# Designing a minibinder against a DUF3108 domain-containing protein

Target, a DUF3108 domain-containing protein from Acinetobacter (possibly one domain of it): MNWTAYPSLMLALLGFSLYSPVYAKVYVLQSINNLDEAEFRSSEGNEFKLIKLHQGCRIQARYYLEMENRVFNYTFLHQPPMKQKLLHATQKTFRYHYKDGEEGSLAAVTDVYQHSSEVYKVSDLDVQNEFKKYTALFPIAYLKQCN

Binder, the 73-residue starting design: MRKRYRVELVLERVDGRLVGRVYLITSPADISEEEEERSEKSMRQAARRIIMALHEAGIPFPPEAVYDPNGDR

Backbone model:
Amino acid sequence: MNWTAYPSLMLALLGFSLYSPVYAKVYVLQSINNLDEAEFRSSEGNEFKLIKLHQGCRIQARYYLEMENRVFNYTFLHQPPMKQKLLHATQKTFRYHYKDGEEGSLAAVTDVYQHSSEVYKVSDLDVQNEFKKYTALFPIAYLKQCN
Amino acid sequence: MRKRYRVELVLERVDGRLVGRVYLITSPADISEEEEERSEKSMRQAARRIIMALHEAGIPFPPEAVYDPNGDR
């Protein structure tokens, strides 16, 4: 019974590092690959990343298709206790230039270019619903770090 | 003829500039049709990821990206 109090004392010792001025880095909190569900399926694979920013987070949903790479980015803040506030949402597509006469061959790719870019209205219900779909992929313990 | 696939990534500094080369290599192999299909699919998907990673890092592809599975490159 009394030994269960000792973990709390160990956590207090770790608090000392919070006094150091540390410049926050951008880094990946979690990555999910090759999710095989109809909502997320793509012919050449997928990737979903939760990325910690200086403030908040970004979810990057990337779909690999035969002739293009499609990327959705959702930038958001965690709003205690359990809400995620969407700040910015975009879609970009990338396509490939190929060596002459070798279109479609991965071995012949000479360049990647942005084919399209779109900024979504974050108040749009469909945009909000897609965002919620992506946040549901990640544990709440990670989403709580997005402040 | 059935083939085993692999991906090779070469990073070089050429004239002070970092350059990436992605090779999708095949070689003859005594493997099942199912194994060949899995080899091709997995290596194709790996190549796509590497291509996008080079792009995001700002690493250009070689202008003479000649990929010959049976060549010296």

Every structure and every binding effect described here is computed; nothing has been measured.

The target site combines an apolar patch with a charged, polar edge. Target residues Phe94, Tyr96, Leu106, Val109 and Val112 supply most of the patch, and Glu44, Glu47, Glu66 and Arg62 supply the charge. The binder meets this surface mainly with its one long helix. In the starting model, binder Arg44, Arg48 and Arg49 form salt bridges with target Glu44 and Glu47, while binder Ile51, Met52 and His55 lie against the apolar patch. Further along, binder Glu56 pairs with target Arg62, and binder Phe61, in the loop after the helix, rests on target Thr110 and Val112.

## The third strand and the far part of the helix

Does Y67M impair binding of this binder to the target?

Prediction: No; binding is left intact, and the working design stays as it was. Tyr67 is on the binder's third strand and has no lasting contact with the target. Met67 only grazes target Lys99, Ala107 and Ala108. Such slight contact probably adds too little to matter.

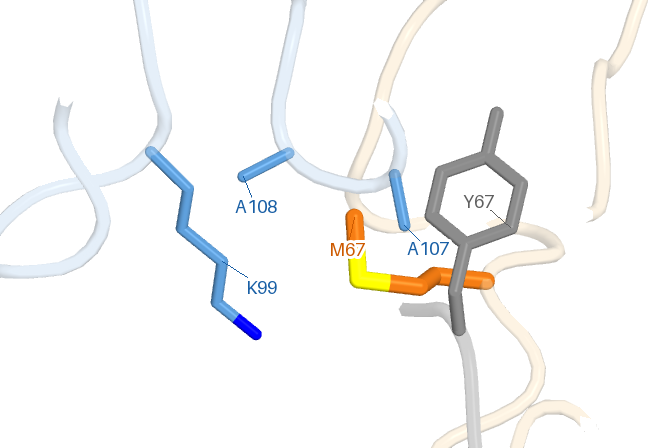
Close-up of Y67M, with the old side chain in gray, the new one in orange and target residues Lys99, Ala107 and Ala108 in blue. Dashes in these pictures mark polar contacts in a single prediction; the discussion ignores those that don't recur across predictions.

Predict the consequence of Y67E for target engagement.

Prediction: Probably no change in engagement, so Tyr67 is kept. This substitution puts a negative charge at the same strand position, but Glu67 makes no lasting contact with the target, just as Tyr67 made none. The likely reason for the flat result is that the side chain has no partner there, favorable or unfavorable.

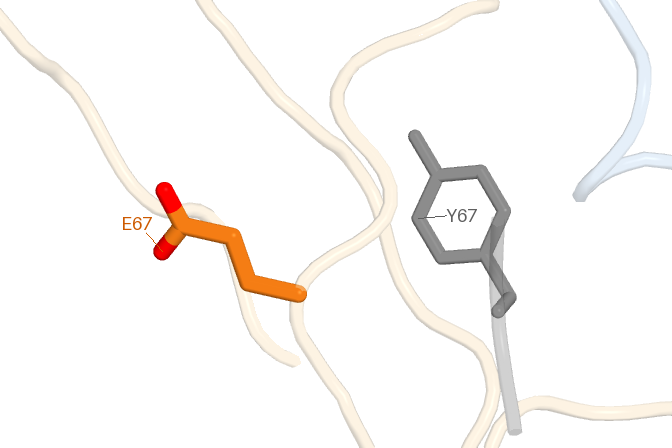
Close-up of Y67E, with the old binder laid onto the new pose; no target residue is close enough to be drawn.

Verdict on H55S?

Prediction: Neutral, and His55 remains in the working design. His55 is on the helix, where it lies against target Phe94 and Val112. The smaller Ser55 keeps the contact with Val112 and gives up the one with Phe94. The histidine's extra reach therefore seems to contribute little to predicted binding.

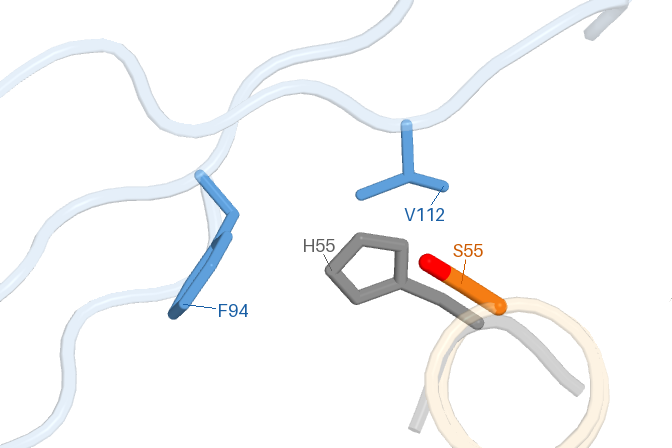
Close-up of H55S, with target residues Phe94 and Val112.

## The helix face

Statement: I51Q would impair recognition of the target. True?

Prediction: True, recognition would be badly impaired; the working design keeps Ile51. This helix residue starts out against target Tyr96, Leu106 and Val109. Gln51 holds on to Val109 and gains a hydrogen bond to the backbone of Leu106, but loses its packing on Tyr96 and Leu106. Nearby, binder Arg48 shifts toward Tyr96 and gives up its hydrogen bond to the backbone of target Leu65. A polar side chain probably suits this apolar patch poorly, and one new hydrogen bond does not appear to make up for that.

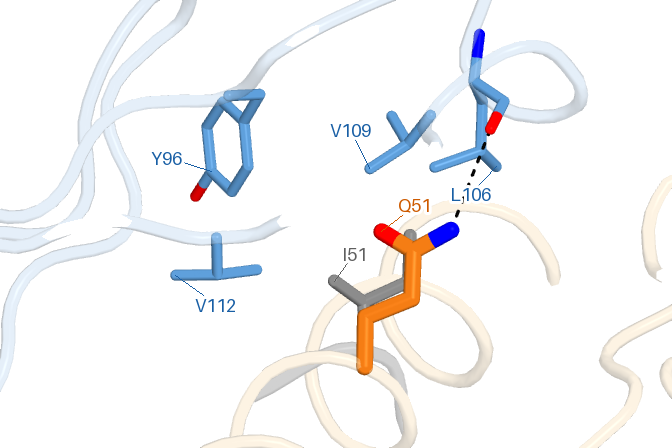
Close-up of I51Q, with target residues Tyr96, Leu106, Val109 and Val112.

Indicate whether R44I raises, lowers, or preserves binding to the target.

Prediction: Lowers it, so Arg44 stays. Arg44, near the start of the helix, forms a salt bridge with target Glu44 and also packs on target Leu106. Ile44 loses both and merely brushes Glu44. Binder Arg48 also loses its hydrogen bond to the backbone of Leu65 and its packing on Glu66. An uncharged side chain cannot answer the charge of Glu44, which is a plausible reason for the drop.

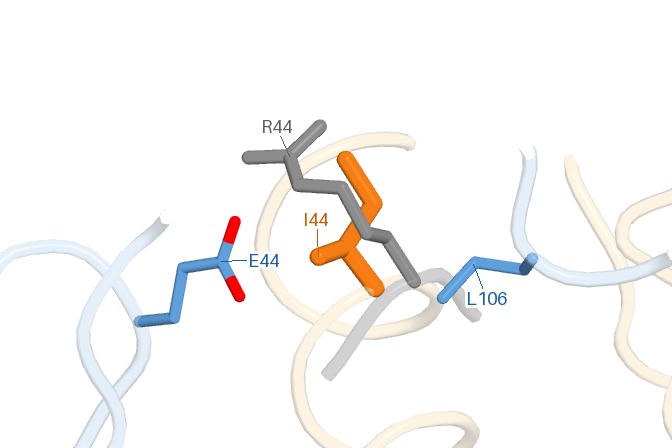
Close-up of R44I, with target residues Glu44 and Leu106.

Is the Q45L variant a stronger binder than the working design?

Prediction: No, equivalent; Gln45 is retained. Gln45 is the next helix residue and sits against target Glu44. Leu45 turns to target Tyr64 instead. Binder Leu24 gains contact with target Ala107 and binder Arg49 with target Asn33, while binder Arg44 loses its packing on Glu44. These small gains and losses may simply cancel.

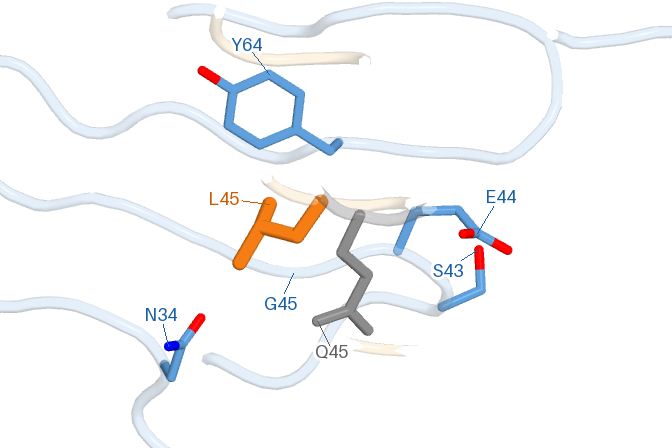
Close-up of Q45L, with target residues Asn34, Ser43, Glu44, Gly45 and Tyr64.

Does Q45I impair binding of this binder to the target?

Prediction: No; binding is left intact, and Gln45 is again retained. Unlike Leu45, Ile45 stays against target Glu44. Binder Leu24 now reaches target Leu106 and Ala107, and binder Pro63 touches target Thr110, but binder Arg48 loses its hydrogen bond to the backbone of Leu65. With both apolar replacements level with glutamine, position 45 looks tolerant, perhaps because its contacts are modest.

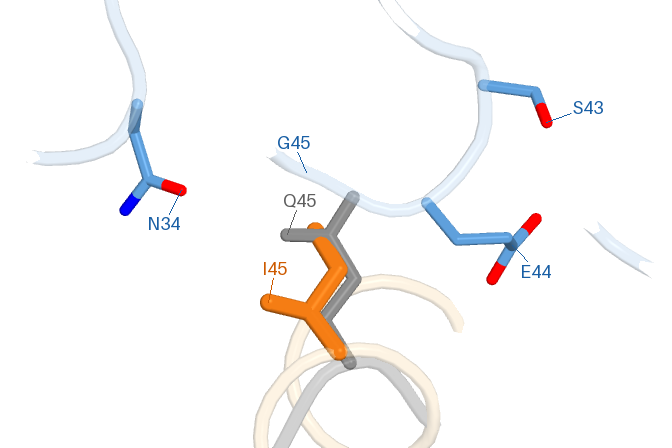
Close-up of Q45I, with target residues Asn34, Ser43, Glu44 and Gly45.

## The loop before the helix, and the helix again

Predict the consequence of D30P for target engagement.

Prediction: Probably stronger engagement, and Pro30 enters the working design. Residue 30 is in the loop leading to the helix and has no lasting target contact either before or after the substitution. Binder Leu24 gains packing on target Leu106 and Ala107, yet the same gain came with Q45I and brought no benefit there. The contacts therefore don't explain the improvement. Proline restricts the backbone, so a better-held loop is possible, but that is a guess.

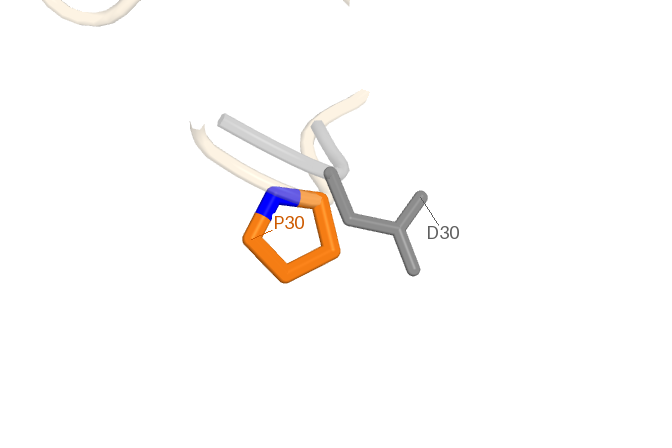
Close-up of D30P, with the old binder laid onto the new pose; no target residue is close enough to be drawn.

Verdict on R44F + A47I + Y67F?

Prediction: Detrimental; none of the three is carried forward. Phe44 still packs on target Leu106 but has lost the salt bridge with Glu44. Ile47, also on the helix, packs on Leu106 just as Ala47 did, and Phe67 on the third strand gives up a faint touch on Ala107. Elsewhere, binder Leu24 loses Leu106 and binder Arg49 loses its salt bridge with target Glu47. The missing charge at position 44 is a reasonable suspect, since R44I also did worse, but three substitutions made together cannot be separated.

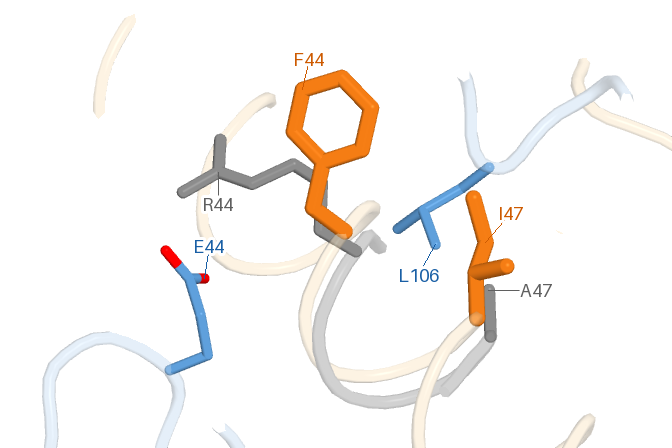
Close-up of R44F and A47I, with target residues Glu44 and Leu106.

Statement: I51F would impair recognition of the target. True?

Prediction: Not true; recognition would improve, and Phe51 joins Pro30 in the working design. In the model carrying Pro30, Ile51 packs only on target Val109. Phe51 covers Tyr96, Leu106 and Val109 together, and binder Arg48 gains a hydrogen bond to Tyr96. The gain comes despite the loss of the salt bridge between binder Arg49 and target Glu47 and of the packing of binder Met52 on Val112. A large aromatic side chain probably fills this apolar patch better, in keeping with the poor showing of glutamine here.

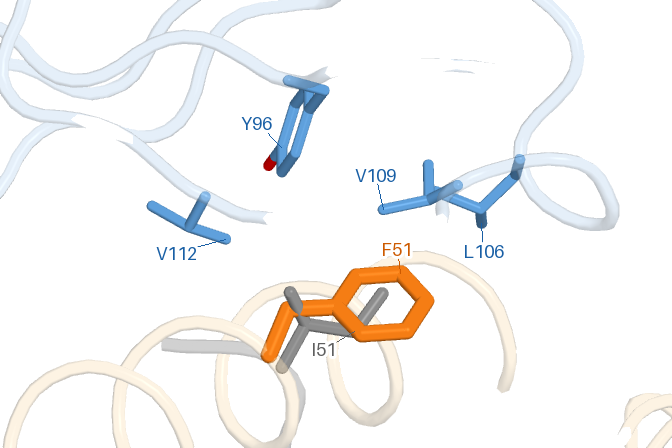
Close-up of I51F, with target residues Tyr96, Leu106, Val109 and Val112.

## The first strand and the helix

Indicate whether V10E raises, lowers, or preserves binding to the target.

Prediction: Preserves it; Val10 is kept. This position is on the binder's first strand, and neither valine nor glutamate makes lasting contact with the target. The added negative charge probably goes unnoticed because nothing on the target is close enough to respond to it.

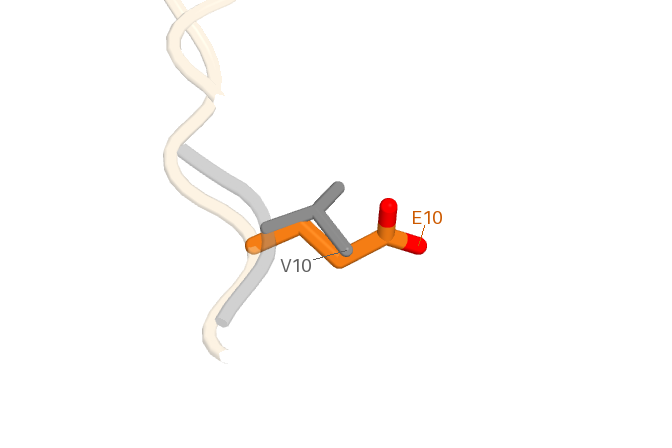
Close-up of V10E; no target residue is close enough to be drawn.

Is the A46L variant a stronger binder than the working design?

Prediction: No, equivalent, so Ala46 stays. Although residue 46 is on the helix, between positions that do meet the target, it makes no lasting contact itself, and the larger leucine makes none either. Added apolar bulk presumably helps only where it can reach the target.

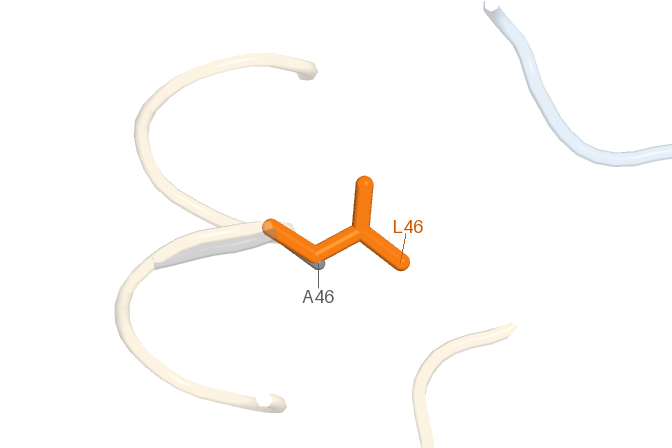
Close-up of A46L; no target residue is close enough to be drawn.

## The strands and the helix together

Does V10E + L24F + Q45R impair binding of this binder to the target?

Prediction: No; binding is left intact, and the working design is unchanged. Glu10 again makes no lasting contact. Phe24, on the second strand, packs on target Leu106 and Ala107 exactly as Leu24 did. Arg45 keeps its place against Glu44 and adds a hydrogen bond to the backbone of target Ser43. Meanwhile, binder Arg48 loses its hydrogen bond to Tyr96, and binder Arg49 trades one to the backbone of Asn46 for one to the backbone of Glu44. Gains and losses may offset one another, though the separate effects stay hidden.

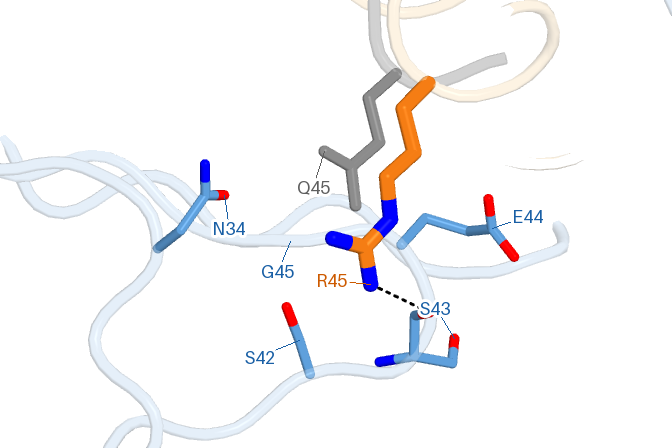
Close-up of Q45R, with target residues Asn34, Ser42, Ser43, Glu44 and Gly45.

Predict the consequence of L24F + H55S + P63T for target engagement.

Prediction: Probably stronger engagement, and all three substitutions enter the working design. Phe24 keeps the contacts of Leu24 with target Leu106 and Ala107. Ser55 keeps Val112 but loses Phe94 and a hydrogen bond to the backbone of Val112. On the third strand, Thr63 retains the backbone hydrogen bond to target Lys99 that Pro63 made. It gives up packing on Lys99 and Thr110, and its side chain gains hydrogen bonds to the backbone of Ala107 and Val109. Those new bonds, which a proline side chain cannot make, may contribute, but no variant isolates P63T, so the credit belongs to the set.

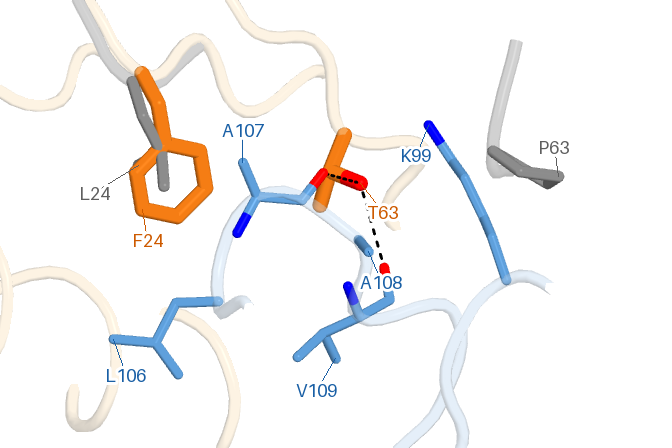
Close-up of P63T and L24F, with the old binder laid onto the new pose and target residues Lys99, Leu106, Ala107, Ala108 and Val109.

Verdict on A47G?

Prediction: Neutral; Ala47 remains. On the helix, Ala47 only skims target Leu106, and Gly47 does not reach it. Binder Thr63 now packs on target Ala107 but loses its hydrogen bond to that residue's backbone. The alanine's contact was probably too slight for its removal to register.

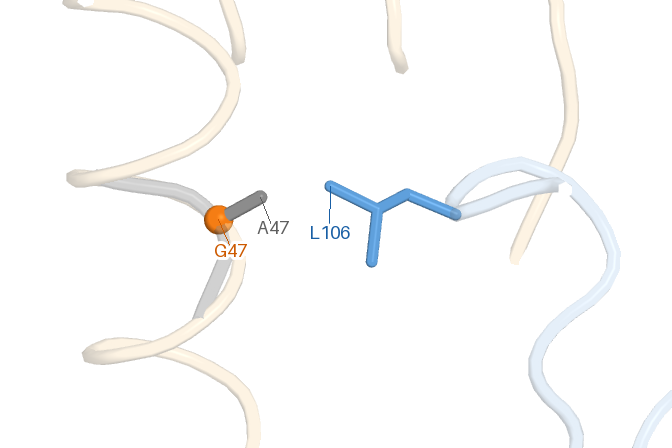
Close-up of A47G, with target residue Leu106.

Statement: S32T would impair recognition of the target. True?

Prediction: Not true; recognition stays steady, and Ser32 is kept. Residue 32 is in the loop before the helix, and neither serine nor threonine makes lasting contact with the target. The extra methyl group of threonine seems to have nothing on the target to meet.

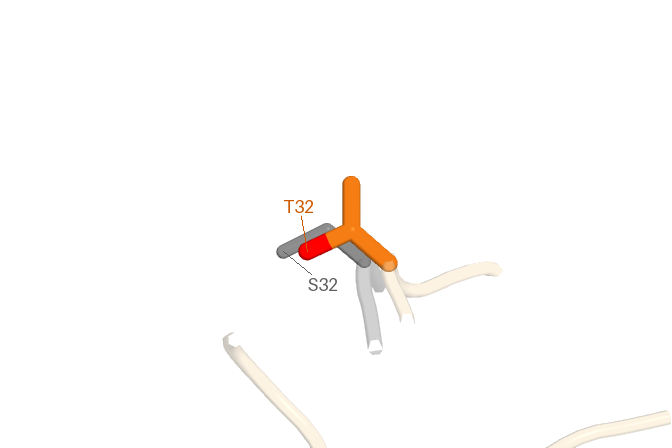
Close-up of S32T; no target residue is close enough to be drawn.

## The final design and what this target wants

The best design overall carries D30P + I51F + L24F + H55S + P63T and is predicted to bind far better than the starting design.

Final design: MRKRYRVELVLERVDGRLVGRVYFITSPAPISEEEEERSEKSMRQAARRIFMALSEAGIPFPTEAVYDPNGDR

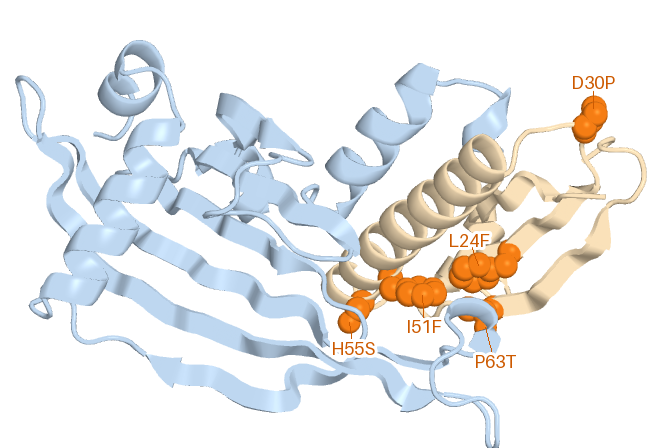
The whole final complex, with the target in pale blue, the binder in pale orange and the side chains that differ from the start as orange spheres.

The predictions favor a binder helix that places a large apolar side chain against target Tyr96, Leu106 and Val109. Position 51 does this: phenylalanine is predicted to beat isoleucine, and glutamine fares far worse even with a hydrogen bond of its own. A polar side chain is the thing to avoid there.

Beside that patch, target Glu44 calls for positive charge. Arg44 answers it in the final model. Replacing it with isoleucine lowers predicted binding, and the variant with phenylalanine also does worse, though with two other substitutions present. Arg48 spans Glu44, the backbone of Leu65 and Glu66, and Tyr96, while Arg49 bonds to Asn34 and the backbone of Asn46. Glu56 pairs with target Arg62, and Phe61 covers Val109 to Val112. None of these four was varied, so keeping them is sensible, but their individual worth is untested.

Other positions are more forgiving. Position 45 accepts leucine or isoleucine without predicted loss, and arginine within a neutral combination. Serine can replace histidine at position 55, and an apolar residue, leucine or phenylalanine, suits position 24. Threonine at position 63 offers hydrogen bonds to the target backbone, but its benefit is known only as part of a set. Proline at position 30 helps without touching the target, for reasons the contacts leave open.

Positions 10, 32, 46 and 67 make little or no contact, and the single substitutions tried there change nothing in the predictions. Trimming Ala47 to glycine is equally neutral. Effort is better spent on the apolar patch and its charged edge, with each new contact weighed against those it displaces.